Client: A phenylalanine sits in a loop of my target, beside helices bearing more aromatic residues. The protein is a HEPN domain from Gammaproteobacteria, and the binder is a nanobody.

Target: MKDLLGDDVQQNDEVEAYLAEMDADTLSARARNLSYVMSIAPDAGFAMPHESFLVFTEARDAFVSGLYVATLMLAQAFIEHRLQILMDELGEHSVAKKGISAILKRLLVLRPQHAFILNRVDQMRAFRNPFTHLKPFDHPYTIGQLSLAKRVDPREILFRNARESLSIMYTVAVIEWHR

Starting nanobody: QVQLVESGGGLVQAGDSLRLSCAASGRTSSLGSVAWFRQAPGKEREFVAAIKLSSGSTYYADSVRGRFTISKDNAKNTVNLRMNSLKSEDTAIYYCAALSLANAMIYIEDYAYAYWGQGTQVTVSS

Predicted starting complex, target first:
Amino acid sequence: MKDLLGDDVQQNDEVEAYLAEMDADTLSARARNLSYVMSIAPDAGFAMPHESFLVFTEARDAFVSGLYVATLMLAQAFIEHRLQILMDELGEHSVAKKGISAILKRLLVLRPQHAFILNRVDQMRAFRNPFTHLKPFDHPYTIGQLSLAKRVDPREILFRNARESLSIMYTVAVIEWHR
Amino acid sequence: QVQLVESGGGLVQAGDSLRLSCAASGRTSSLGSVAWFRQAPGKEREFVAAIKLSSGSTYYADSVRGRFTISKDNAKNTVNLRMNSLKSEDTAIYYCAALSLANAMIYIEDYAYAYWGQGTQVTVSS
Repeated sequence: MKDLLGDDVQQNDEVEAYLAEMDADTLSARARNLSYVMSIAPDAGFAMPHESFLVFTEARDAFVSGLYVATLMLAQAFIEHRLQILMDELGEHSVAKKGISAILKRLLVLRPQHAFILNRVDQMRAFRNPFTHLKPFDHPYTIGQLSLAKRVDPREILFRNARESLSIMYTVAVIEWHR
Repeated sequence: QVQLVESGGGLVQAGDSLRLSCAASGRTSSLGSVAWFRQAPGKEREFVAAIKLSSGSTYYADSVRGRFTISKDNAKNTVNLRMNSLKSEDTAIYYCAALSLANAMIYIEDYAYAYWGQGTQVTVSS
């Protein structure tokens, strides 16, 4: 059926066809990414504030969809939510307000048994920062400089770091921090 | 699309047992976890129990731990809630809810669940 200008009345058919093509083109990568998510998801149940839940699930869904910058940013936001809440739960209210760097330093003192994961959080924060805070092009953590230094495609570096950030996010979500 | 249908509700006496079933139909391969919630009159909907479909891992609210058992039946494509030692406080509409496969975790918050049944009434008289 066509309108007065000969255009199809249902232009949504063209949009749906485009989206179906994108779905087909990305299916294999999305399946690989979902399999990874399933492999790192713990069996533990947990509760979180509604905003933290939304950030957590969007980080996961962004990763599955191949949106790796979004994954890095959302995973970091969840981690900061969780650790800020933890600081308040531990009575460290002043530190909770000073930002993630201060929180990580304090938490290394209070929970040294978790130093391995806390150091990984700090490393991924440093990798994420150029995507949130504009850096000079020669800053060592920009994707361009990492690509040159490692002799690896920028897209591959981004993928690897998105995987790592998601793994950290899942670990931080279920750690028994109070022990 | 996934549809969830609860069955097995009814009127029982305190101390009795009852078994609820949640039958899933449609694209059930897209499900990762199934939970039971309940809502008593005038109260907020609360978590009861959940099962992770891939591993069979279970989680229970403190108010039902030791009395209720959640299980899956892969042959019938159902998730069941066996309720023992029922109390008047267990009187509620019981809802089956489900999370997508990508949600390979158990949540106790109702807003996390994408699919919901219409509910089945359980009434425990003293």

Consultant: That is the target's F46, numbering sequentially along each chain rather than by an antibody scheme. All structures and binding changes here are a model's predictions, not measurements. Each mutant is compared with the baseline, the best design so far.

Client: What does A102P do in the nanobody's CDR3?

Consultant: The starting design has no reliable placement on the target, so A102 has no contacts to describe. Predicted binding is essentially unchanged. The proline version is just as uncertainly placed, and alanine stays.

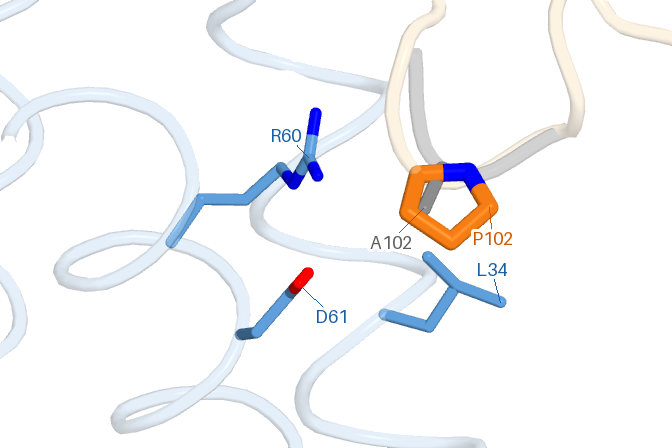
A102P near target L34, R60 and D61, with the old side chain gray, the new one orange and target residues blue. Dashes in these pictures mark polar contacts in a single prediction; only those that persist from model to model count as bonds in the text.

Client: And Y111F, also in CDR3?

Consultant: Y111 likewise has no dependable contacts. The edit is predicted to improve binding and is carried forward. The nanobody now settles into a defined position, with F111 against target H50 and F53. This patch probably suits a ring without a hydroxyl, which is costly to bury unpaired.

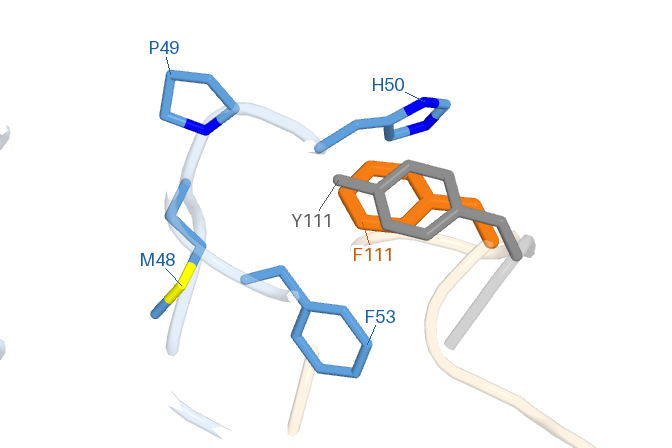
Y111F with target M48, P49, H50 and F53.

Client: What about S57D in CDR2?

Consultant: S57 lies against target D43 and hydrogen-bonds to it. Predicted binding is far weaker, so serine stays. The mutant has no convincing placement, plausibly because two negative charges now face each other.

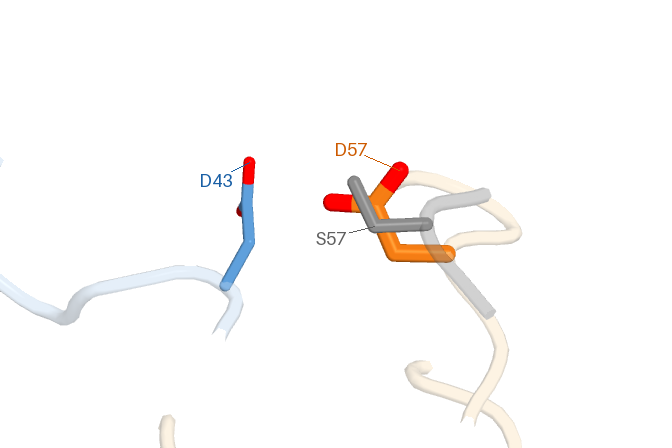
S57D beside target D43.

Client: How does F111L fare?

Consultant: F111 rests on target H50 and F53. The mutant scores below the baseline and is dropped. Its position on the target becomes uncertain, suggesting that leucine cannot replace a flat ring against these aromatic residues.

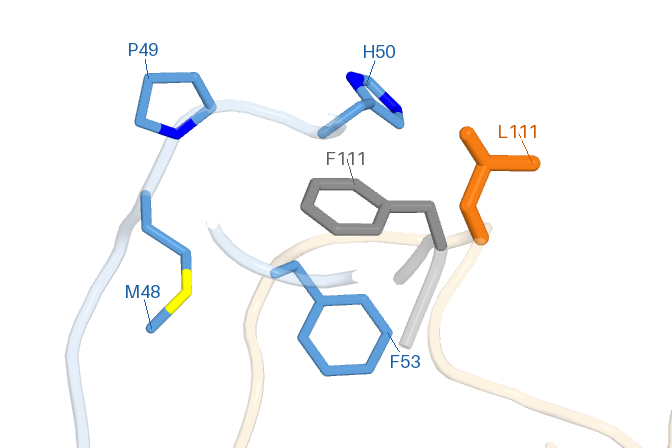
F111L with target M48, P49, H50 and F53.

Client: What happens with I106G in CDR3?

Consultant: I106 touches target G45, and its backbone hydrogen-bonds to that of target F46. The modelled interface deteriorates sharply, so isoleucine stays. No dependable arrangement remains. Glycine removes the packing and probably loosens the backbone that pairs with the target loop.

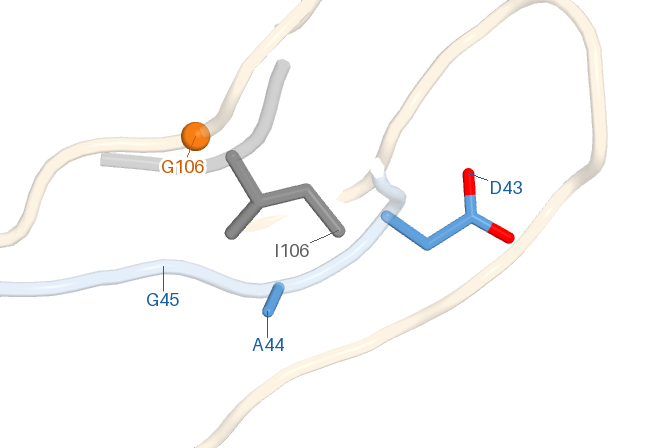
I106G with target D43, A44 and G45.

Client: And E109Q, further along CDR3?

Consultant: E109 leans on target A47. The edit is computed to be favorable and joins the baseline. Q109 keeps that contact and hydrogen-bonds to the backbone of target M48. Its amide can donate a hydrogen bond, which a charged glutamate cannot, and that may explain the gain.

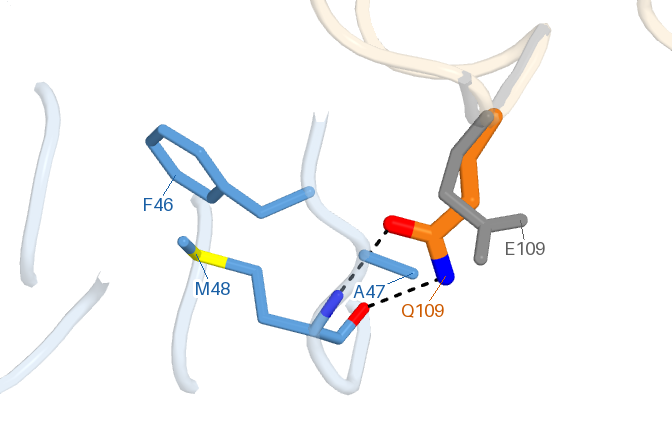
E109Q with target F46, A47 and M48.

Client: What does F111L do with Q109 in place?

Consultant: F111 still sits against target H50 and F53. Predicted binding is weaker, and phenylalanine stays. The placement again becomes unreliable, so the glutamine apparently cannot compensate for the missing ring.

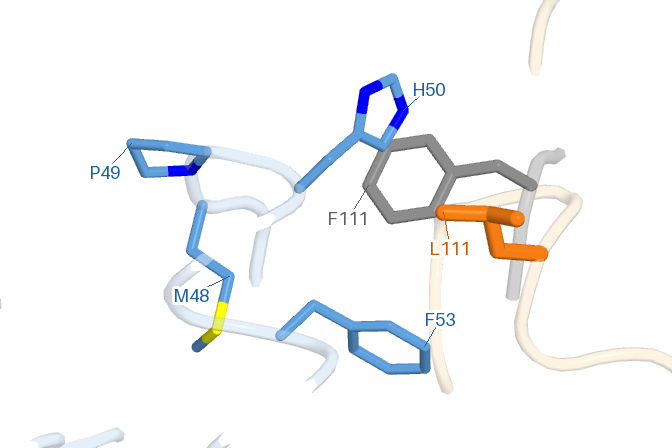
F111L in the Q109 background, with target M48, P49, H50 and F53.

Client: How about M105F in CDR3?

Consultant: M105 nestles among target P42, F46, F56 and Y170. The edit is predicted to impair binding and is not kept. F105 reaches all those residues plus target A41, so a wider reach is no guarantee. Flexible methionine may fit this hydrophobic pocket better than a rigid ring.

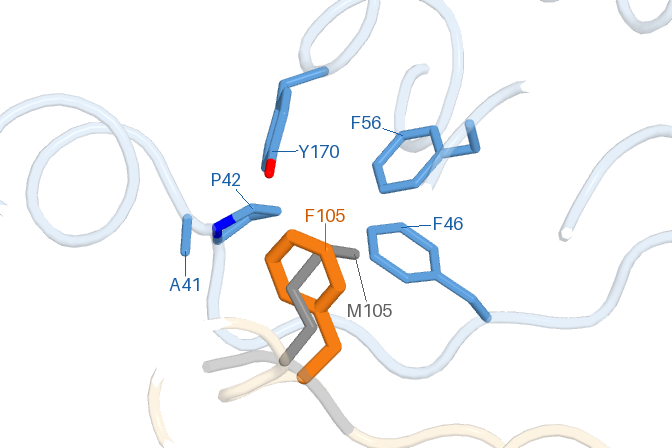
M105F with target A41, P42, F46, F56 and Y170.

Client: And I106F?

Consultant: I106 has its contact with target G45 and its backbone bond to F46. The modelled interface improves, making this the baseline. F106 keeps the bond and lies against target D43 and A44 instead. In the nanobody's CDR2, K52 gains a hydrogen bond to the backbone of target P42, while S57 stops packing against D43. A longer side chain probably covers this loop better.

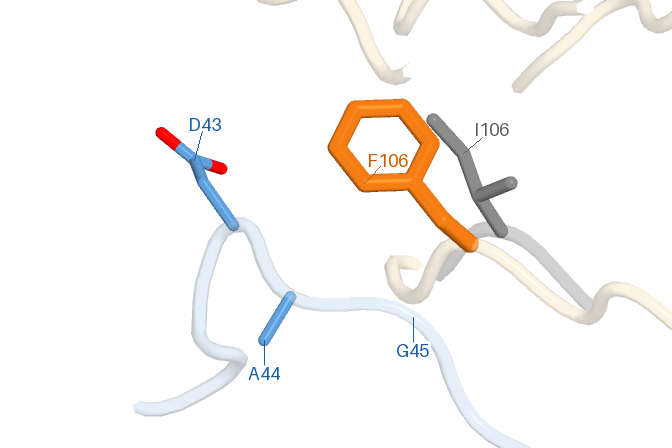
I106F with target D43, A44 and G45.

Client: What comes of I108W in CDR3?

Consultant: I108 touches target A47 and pairs backbone to backbone with F46. The edit is computed to be unfavorable, so isoleucine stays. W108 spreads over target G45, F46 and A47, but the backbone bond disappears. Nanobody Y59 gains a hydrogen bond to the backbone of target D43, yet Y59, F106 and Q109 each lose some packing. The bulky ring seems to disturb the fit along the loop.

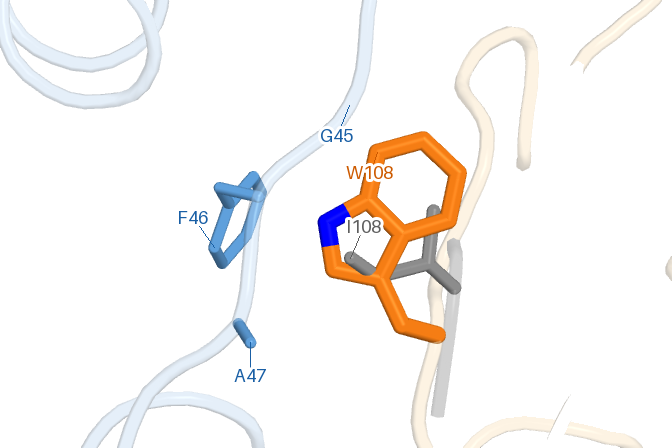
I108W with target G45, F46 and A47.

Client: What about its neighbor, with Y107F?

Consultant: Y107 lies against target F46 and F53 and hydrogen-bonds to R60. The mutant scores level with the baseline, which keeps tyrosine. F107 loses that bond but adds target M48 and F56, while nanobody M105 slips off target P42. The gains and losses may cancel.

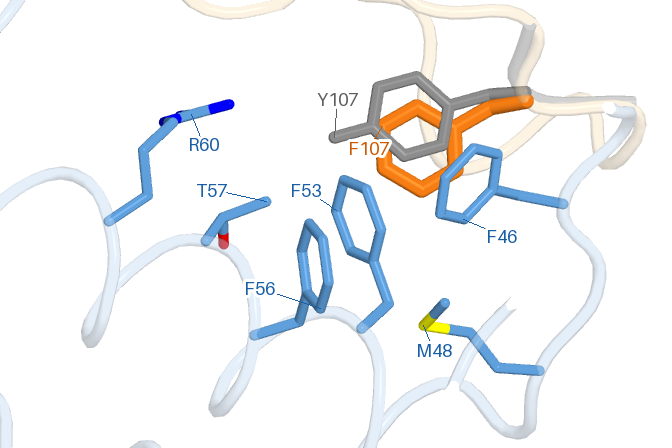
Y107F with target F46, M48, F53, F56, T57 and R60.

Client: And K52Y in CDR2?

Consultant: K52 forms a salt bridge with target D43 and a hydrogen bond to the backbone of P42. Predicted binding is much weaker, and lysine stays. The model cannot place the mutant with confidence, probably because tyrosine lacks the positive charge that anchors CDR2 there.

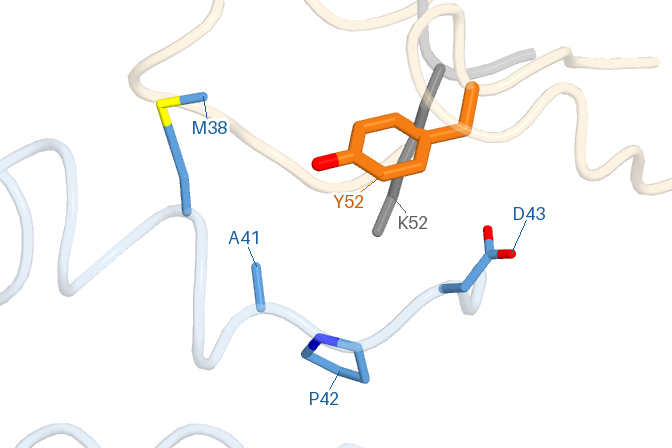
K52Y with target M38, A41, P42 and D43.

Client: What does L101I do in CDR3?

Consultant: L101 touches target M38. Predicted binding hardly moves, so leucine remains. I101 makes the same contact, suggesting that either branched shape will serve.

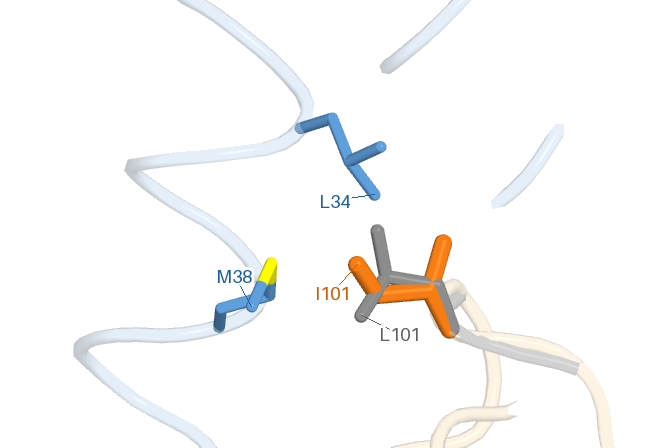
L101I with target L34 and M38.

Client: How does F106M compare?

Consultant: F106 covers target D43 and A44 and has the backbone bond to F46. The mutant scores about the same as the baseline, which keeps phenylalanine. M106 preserves those interactions. Nanobody S55 and S57 gain contacts with target D43, and N103 with R60, while M105 leaves P42. Reach seems to matter more than aromaticity at 106.

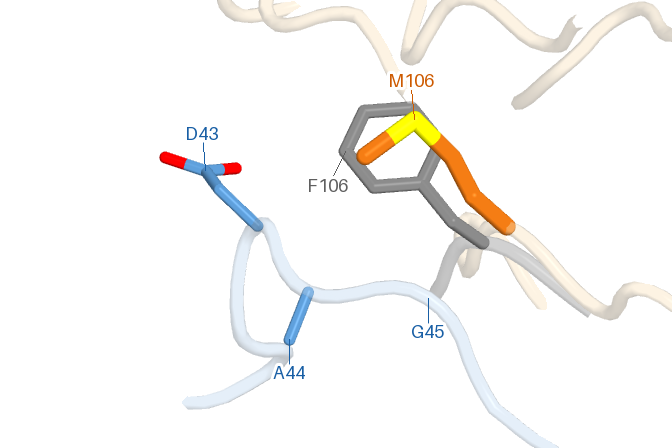
F106M with target D43, A44 and G45.

Client: What about S33A in CDR1?

Consultant: S33 makes no consistent contact with the target. The mutant scores above the baseline and replaces it. A33 makes none either, and nanobody L101 loses touch with target M38, so the contacts do not explain the gain. An effect on the nanobody's own loops is possible.

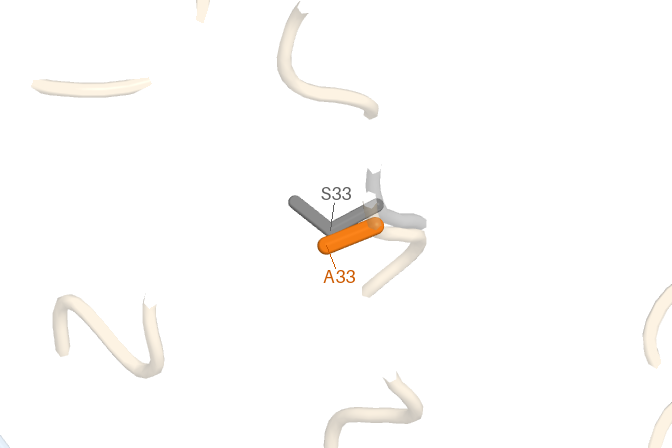
S33A, with no target residue close enough to be drawn.

Client: What does K52Y do alongside A33?

Consultant: K52 still holds target D43 and the backbone of P42. The edit is computed to be strongly unfavorable and is discarded. Y52 only grazes D43, although nanobody L101 returns to target M38. Losing the salt bridge and hydrogen bond is again the likely cause.

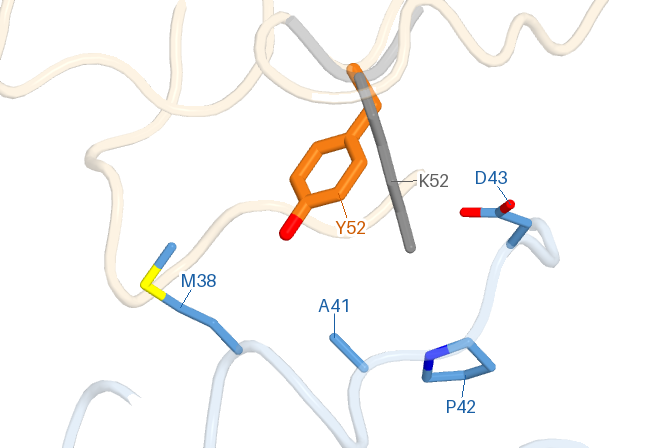
K52Y in the A33 background, with target M38, A41, P42 and D43.

Client: And Y107F on this baseline?

Consultant: Here Y107 rests on target F46 and F53, without the bond to R60. The modelled interface deteriorates greatly, so tyrosine stays. F107 moves to target G45, and nanobody L101, M105 and F106 find new contacts with target M38, F46 and M48, respectively. In CDR2, K52 and S57 lose hydrogen bonds and Y59 leaves target G45. The nanobody appears to shift, though the contacts do not show why an edit that is neutral with S33 costs so much with A33.

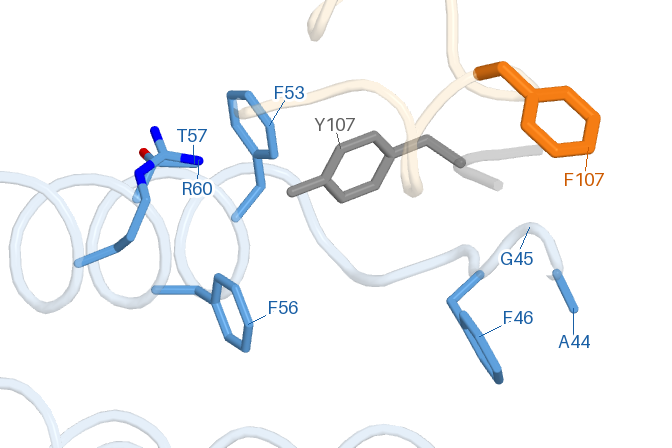
Y107F in the A33 background, with target A44, G45, F46, F53, F56, T57 and R60.

Client: What happens with A102V?

Consultant: A102 touches target R60 and hydrogen-bonds to it through its own backbone. The edit is predicted to impair binding, so alanine stays. V102 touches target L34 and R60, and nanobody L101 regains target M38, but the hydrogen bond is gone. Branching may push the backbone away from the arginine.

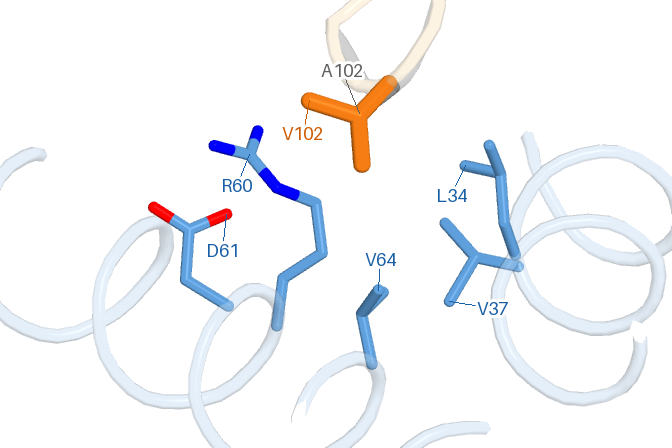
A102V with target L34, V37, R60, D61 and V64.

Client: Which design is best overall?

Consultant: The one carrying S33A, I106F, E109Q and Y111F. Its predicted binding is far stronger than the start's, with moderate confidence in the modelled interface.

Its sequence: QVQLVESGGGLVQAGDSLRLSCAASGRTSSLGAVAWFRQAPGKEREFVAAIKLSSGSTYYADSVRGRFTISKDNAKNTVNLRMNSLKSEDTAIYYCAALSLANAMFYIQDFAYAYWGQGTQVTVSS

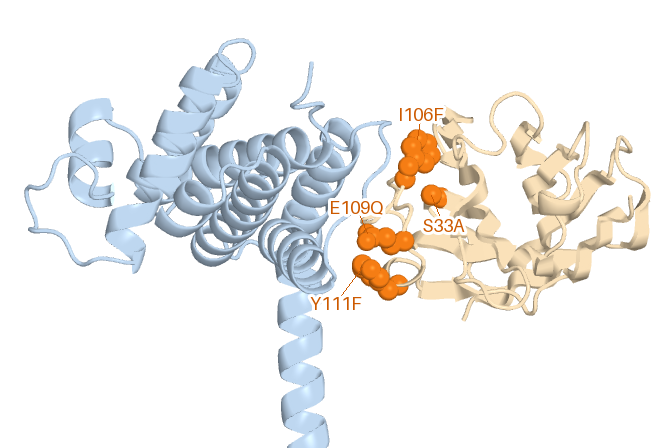
The whole final complex, with the target pale blue, the nanobody pale orange and side chains that differ from the start as orange spheres.

Client: So what does this target want from a binder?

Consultant: The predictions favor a CDR3 lying along the target loop, with the backbones of nanobody 106 and 108 bonded to target F46. They favor a long hydrophobic side chain at 106, phenylalanine or methionine, and isoleucine over tryptophan at 108. Against the target's aromatic residues, the nanobody does best with flexible M105, Y107 and the hydroxyl-free ring of F111.

On the polar side, the predictions favor nanobody K52 and S57 facing target D43, neutral Q109 at the backbone of target M48, and small A102 beside target R60, which nanobody N103 also hydrogen-bonds. Alanine is preferred at 33, for reasons that remain unclear.

They argue against a negative charge near target D43, against losing the nanobody's lysine at 52 or ring at 111, against glycine at 106, and against added bulk at 102, 105 or 108, even when it touches more of the target.